Student: What surface does the binder cover on this target, a plasmid mobilization protein from Nisaea, or possibly one domain of it?

Target: MASNRYVAKTYLVDGERQELARLCGQTGLSQSELIRRLIVGASLPSPQDRAGWESIKEILSVNADMARLGNLFKLALDEEQGASRTLKLGSIAGQIDEARAELKGLVTAIREVLQPMRTRPDDRKKGQ

Starting binder: HMTPEEEEDRRAVLGAMAFLEKQANRLIKVLEKLKGKRSKEIIRRLTKIINMIAQIRDDVAGLL

Co-folded model of the target and the binder:
């Protein structure tokens, strides 16, 4: 794949190699990403950033489960003929949908304040 | 009157809601350490979501 990035090579003494490995382990970044961030002075991920990303992953997983369960309530609504139960099922399905939408919007906002872990921009052609 | 499958689905929803609340609280703790105007607004929105979760749990539990 064609790249719009330049390759730089250097030799590292043992101490430098060890520190590079330490920083990669601490931050969770690849060597390439770590070096790029150090060159441009970008912030490195903290333990708080890692904890935040883990929580986001768990929330998105549960949010997907909520979508399945919300659909079950909607299917029960289609079969239900009792007026009171229809209102209750509809309300629950609606509340689940609203909570899921709010969570997705909020996850987007949180990603903007957390430092990326191992995310790289995709090639524009791949990422369409 | 609920089928065994409907009761199992109901319990799954309640469990997912409880777990989601726990994860939202974990995120609040992370965001408190980041400090800043954006983080405070996000914490407020997470608190709103926790309240929405509590309402869903109450409504689902009331199907018994």
């Amino acid at each position: 794949m064609a790249s719009n990035r330049y390759v730089a090579k250097t030799y590292l003494v043992d101490g430098e190699r060890q520190e590079l490995a330490r920083l990669c382990g601490q931050t969770g970044l690849s060597q390439s990403e770590l070096i790029r961030r150090l060159i441009v002075g970008a912030s490195l991920p903290s333990p708080q950033d890692r904890a935040g990303w883990e929580s986001i992953k768990e929330i998105l997983s549960v949010n997907a489960d909520m979508a399945r369960l919300g659909n079950l309530f909607k299917l029960a609504l289609d079969e239900e003929q009792g007026a009171s139960r229809t209102l209750k099922l509809g309300s629950i399905a609606g509340q689940i949908d609203e909570a899921r939408a709010e969570l997705k919007g909020l996850v987007t906002a949180i990603r903007e304040v957390l430092q990326p872990m191992r995310t790289r921009p995709d090639d524009r052609k791949k990422g369409q | 009157h609920m089928t065994p499958e409907e009761e199992e689905d109901r319990r799954a929803v309640l469990g997912a809601m409880a777990f989601l609340e726990k994860q939202a609280n974990r995120l609040i703790k992370v965001l408190e350490k980041l400090k800043g105007k954006r983080s405070k607004e996000i914490i407020r929105r997470l608190t709103k979501i926790i309240n929405m979760i509590a309402q869903i749990r109450d409504d689902v539990a009331g199907l018994l």

Tutor: It covers a long, helical surface. The binder's first helix lies along target residues including I59, V62, M66, L69 and F73, and its second follows I92, I96, L103, L106 and I110. Polar residues such as the target's Q95 and E102 border these hydrophobic strips. None of these binders has been made or assayed, so every structure and outcome is a prediction.

Student: What does D58K do in the binder's second helix?

Tutor: Predicted binding stays about the same. Neither aspartate nor lysine makes a lasting contact with the target, which probably explains why reversing the charge matters so little.

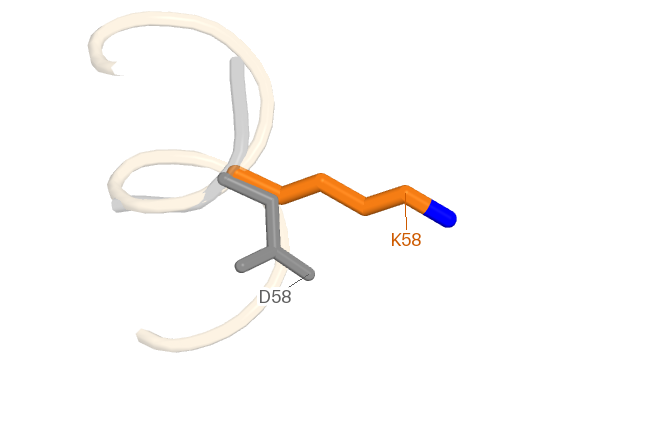
The binder's D58K has no target residue close enough to draw; close-ups show old side chains in gray, new ones in orange and target residues in blue. In every panel, a dashed line is a polar contact in that particular model; some don't hold up in repeat predictions, and the text doesn't count them.

Student: And V30A/D59L, with a replacement in each helix?

Tutor: This mutant is far less likely to bind, by the model. In the starting design, V30 rests against the target's Q48, A51 and G52, while D59 touches I92 and hydrogen-bonds to Q95. The mutant cannot be placed reliably, so its contacts are unknown. Alanine offers less surface and leucine's side chain cannot hydrogen-bond, but either replacement or both could be responsible.

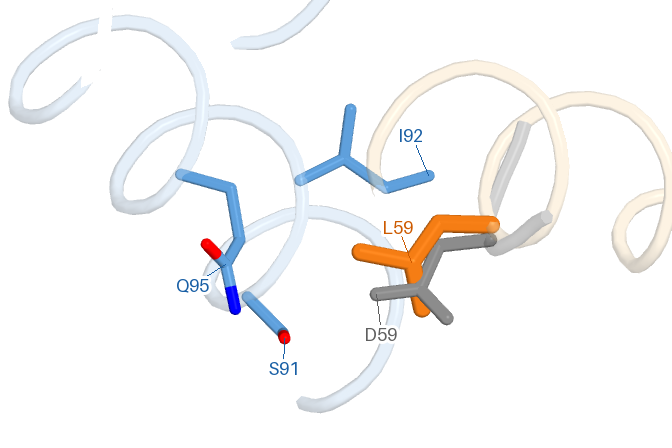
D59L is shown with the target's S91, I92 and Q95.

Student: What about I56V, in the second helix?

Tutor: It is predicted to bind more weakly. Isoleucine reaches the target's Q95 and I96, whereas valine, a carbon shorter, keeps only Q95. The binder's R45 also loses its salt bridge to E102, while its R38 lies closer against E112. Reaching the hydrophobic I96 seems to matter.

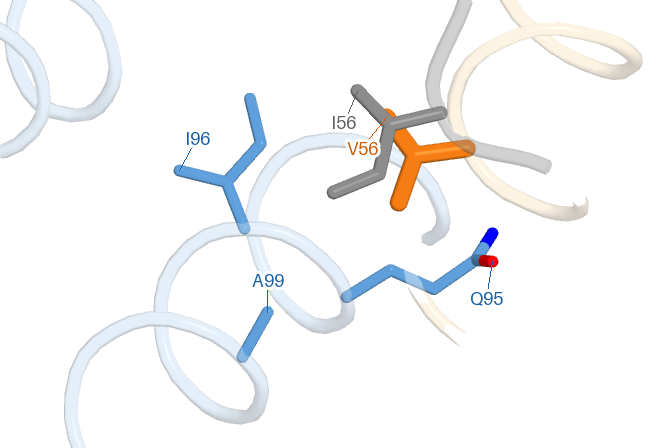
I56V is shown with the target's Q95, I96 and A99.

Student: How does A12S fare in the first helix?

Tutor: The model sees little difference. Alanine only grazes the target's L69, and serine grazes R68 instead. Some nearby contacts come and go, but this peripheral spot appears to accept either small side chain.

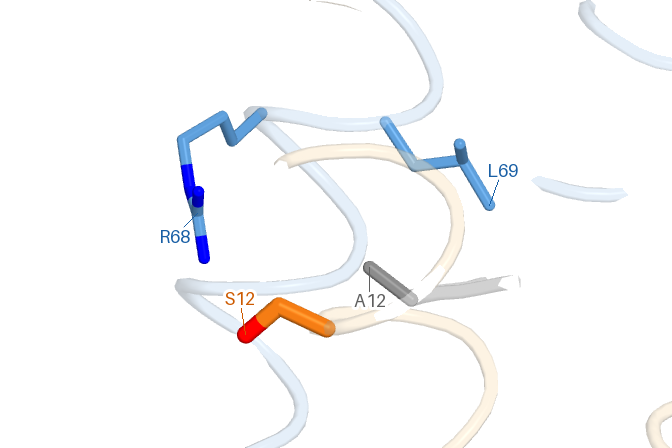
A12S is shown with the target's R68 and L69.

Student: And I56Q?

Tutor: By the model, this mutant is much less likely to bind, and no dependable arrangement of the complex emerges. Glutamine puts a polar amide where isoleucine meets the target's Q95 and I96. Taken with valine, this suggests that position 56 needs both reach and hydrophobic character.

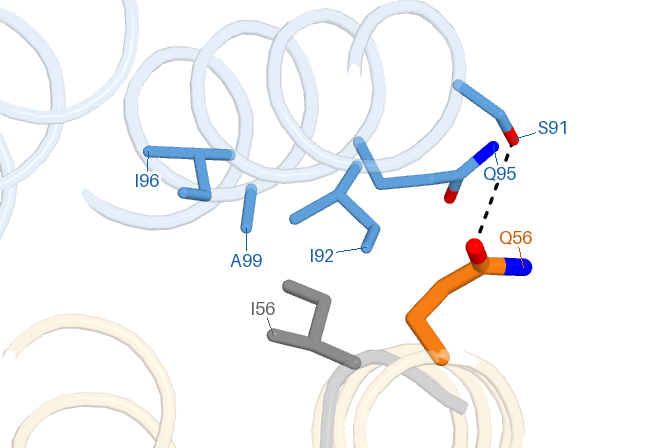
I56Q is shown with the target's S91, I92, Q95, I96 and A99.

Student: What happens with V13T, in the first helix?

Tutor: It is predicted to bind more tightly and becomes the working design. Valine touches the target's L69 and F73, and threonine keeps only F73. Threonine has a similar branched shape, with a hydroxyl in place of a methyl, but no new hydrogen bond appears. The contacts do not explain the gain.

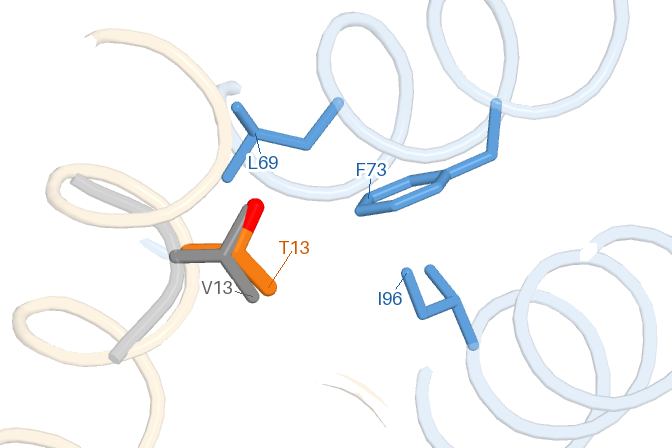
V13T is shown with the target's L69, F73 and I96.

Student: What does L20Y do further along that helix?

Tutor: Weaker binding is predicted than for the working design. Leucine nestles among the target's I59, V62, M66 and L103. Tyrosine retains these and adds a hydrogen bond to N63, while the binder's M17 reaches I96 and its L27 reaches the target's I56. Extra contacts need not help: the larger ring and its hydroxyl may fit this hydrophobic site less comfortably.

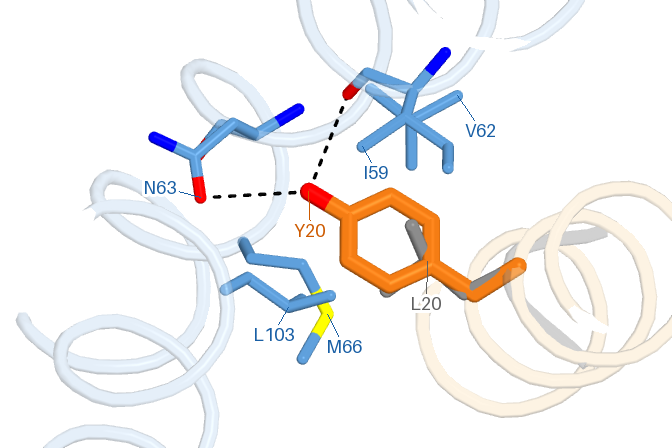
L20Y is shown with the target's I59, V62, N63, M66 and L103.

Student: And L63H, near the binder's C-terminus?

Tutor: The model makes this mutant far less likely to bind. Leucine touches the target's F73, L89 and I92, but histidine holds only L89. Far away, the binder's V30 also loses G52. A flat, polar ring is probably a poor substitute for leucine in this hydrophobic cluster.

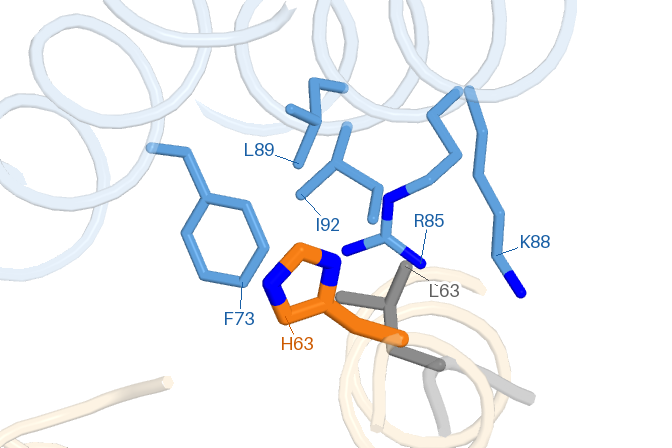
L63H is shown with the target's F73, R85, K88, L89 and I92.

Student: How about F19N, in the first helix?

Tutor: It is expected to bind about as well as the working design. Phenylalanine lies against the target's E58 and V62, and asparagine keeps V62. The aromatic ring seems dispensable in this arrangement, perhaps because it partly covers a charged residue.

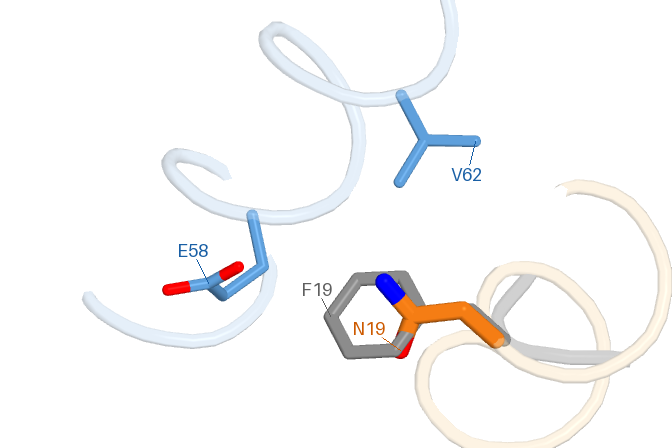
F19N is shown with the target's E58 and V62.

Student: What comes of I42M, early in the second helix?

Tutor: The prediction hardly moves. Methionine, also hydrophobic, meets the same target residues as isoleucine: L106, A109, I110 and V113. The binder's L34 gains Q48 and its R38 loses V113.

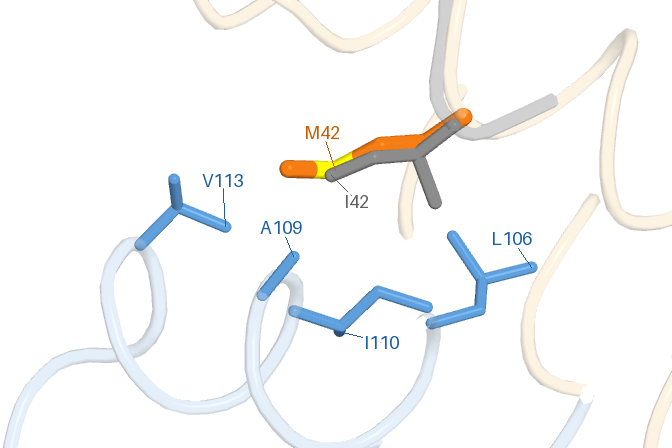
I42M is shown with the target's L106, A109, I110 and V113.

Student: And D9V, near the binder's N-terminus?

Tutor: Predicted binding is essentially unchanged. Aspartate touches the target's L72, and valine adds F73. The target's R85 also gains a salt bridge with the binder's E6 and a hydrogen bond with its H1 backbone. These look favorable, so the contacts leave the lack of benefit unexplained.

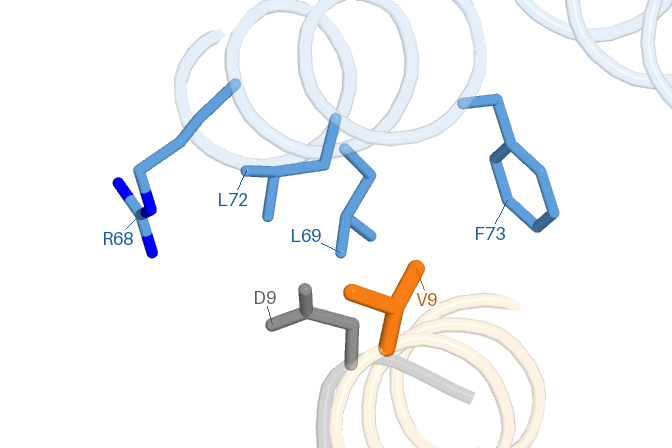
D9V is shown with the target's R68, L69, L72 and F73.

Student: What does I42T do?

Tutor: It comes out about level in the model. The smaller threonine keeps the target's I110 but gives up L106, A109 and V113. Meanwhile the binder's L31 reaches I110, and K48 replaces R45 in the salt bridge to the target's E102. Such rearrangements may compensate for the lost surface.

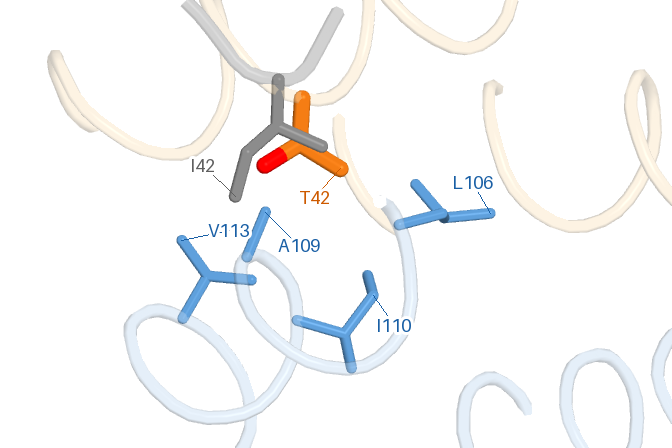
I42T is shown with the target's L106, A109, I110 and V113.

Student: And T13S?

Tutor: This mutant is predicted to bind more weakly. Serine keeps the hydroxyl but lacks threonine's methyl, and it touches the target's L69 instead of F73. Polarity alone therefore seems not to explain threonine's advantage over valine; its branched shape may matter too.

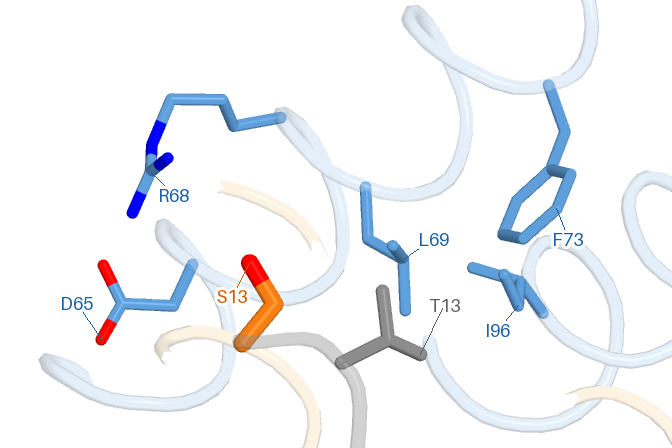
T13S is shown with the target's D65, R68, L69, F73 and I96.

Student: How does Q55K fare in the second helix?

Tutor: No real change in binding is predicted. Glutamine just brushes the target's Q95, and lysine lies more fully against it. The new charge finds no salt bridge, and the closer contact apparently adds little.

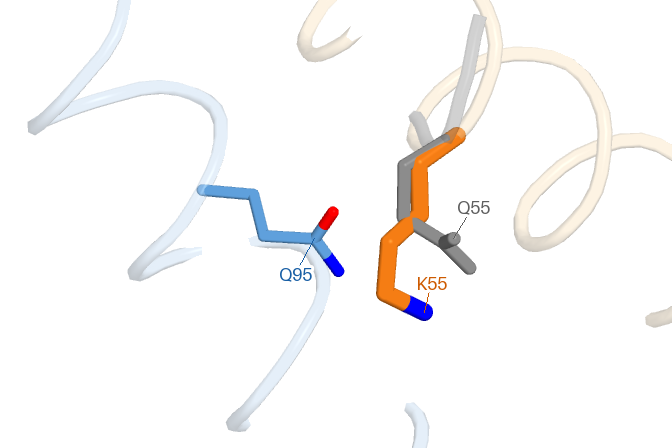
Q55K is shown with the target's Q95.

Student: What about A16V, in the first helix?

Tutor: Tighter binding is predicted, so it joins V13T in the working design. Alanine scarcely reaches the target's V62 and L69, whereas valine sits firmly against both, plausibly filling spare room between hydrophobic side chains. Elsewhere, the binder's Q55 gains contact with Q95 and its M17 loses M66.

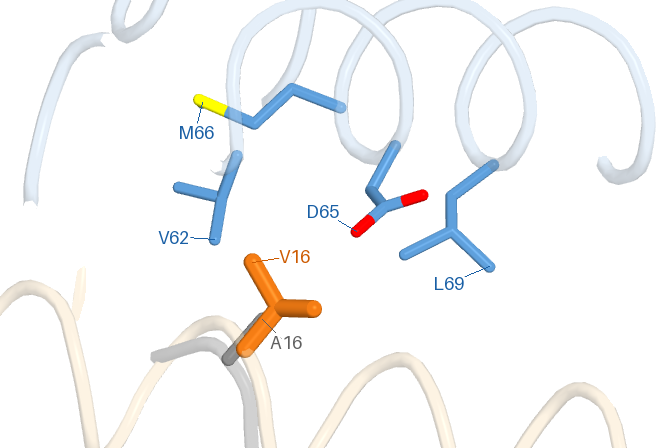
A16V is shown with the target's V62, D65, M66 and L69.

Student: And R38M/D59S, in the binder's loop and second helix?

Tutor: This mutant is predicted to bind much more tightly, and both replacements enter the working design. R38 has a salt bridge to the target's E112 and touches V113; methionine only skims Q48, G52, I110, V113 and L114. Serine preserves aspartate's contact with I92 and hydrogen bond to Q95, without the charge.

The binder also shifts on the target. Its V16 trades V62 for F73, T13 leaves F73, and F19 leaves E58 and gains D65 and L69. The new seating may underlie the gain, but neither replacement can be credited separately.

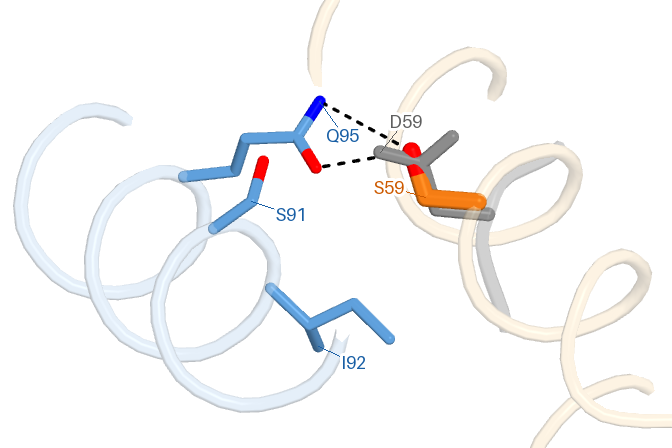
D59S is shown with the target's S91, I92 and Q95.

Student: What does I42L do on that background?

Tutor: Predicted binding remains much the same. In the shifted arrangement, isoleucine touches only the target's I110. Leucine adds A109, and the binder's M38 settles against Q48. As with methionine and threonine, position 42 seems tolerant.

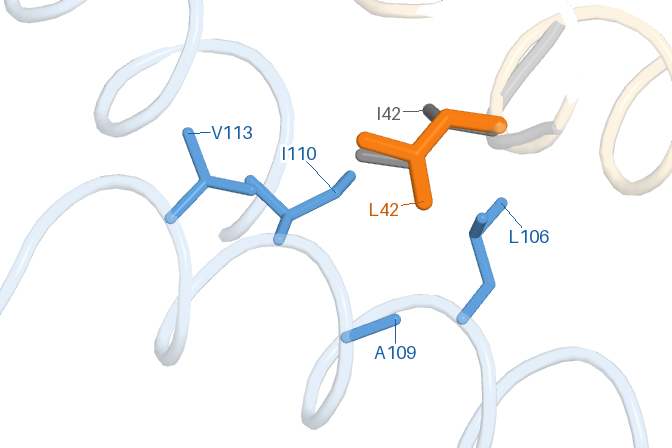
I42L is shown with the target's L106, A109, I110 and V113.

Student: And L46R, a turn further along?

Tutor: The model finds it about as likely to bind as the working design. Leucine rests on the target's L106, which arginine hardly reaches. The binder's K33 loses its salt bridge to E54, while its K37 gains one to D49 and its L34 moves from A51 to I110. These exchanges may cancel out.

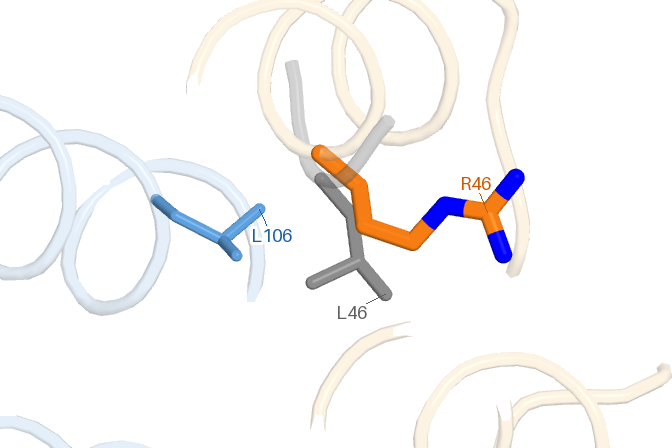
L46R is shown with the target's L106.

Student: Which design is best overall?

Tutor: The one carrying V13T/A16V/R38M/D59S. It is predicted to bind much more tightly than the starting design, and its interface is modelled with confidence.

Its sequence: HMTPEEEEDRRATLGVMAFLEKQANRLIKVLEKLKGKMSKEIIRRLTKIINMIAQIRDSVAGLL

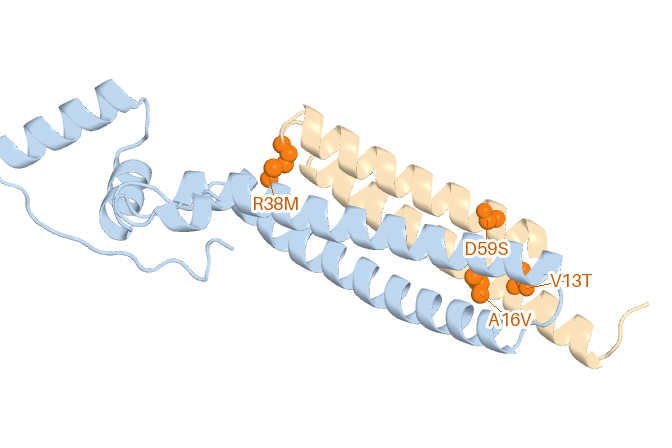
The final complex is shown with the target in pale blue, the binder in pale orange and side chains that differ from the start as orange spheres.

Student: So what does this target want from a binder?

Tutor: The predictions favor hydrophobic side chains of suitable size along both helices. On the first, V16 meets the target's L69 and F73, and L20 meets M66 and L69. On the second, I56 reaches I96, and L63 sits against L89 and I92. The binder's L27 and I49 also touch the target's L103, though neither is varied here.

Polar contacts line the edges, with the binder's R26 pairing with E58 and D65, K33 with E54, and K48 with E102, but their individual worth is unknown. The model prefers threonine at binder position 13, judged before the shift, and favors M38 together with S59, which hydrogen-bonds to Q95. Binder positions 9, 12, 19, 42, 46, 55 and 58 tolerate the replacements tried.

The predictions argue against a shorter or polar side chain at 56, histidine at 63, tyrosine at 20, serine at 13, and the V30A/D59L combination.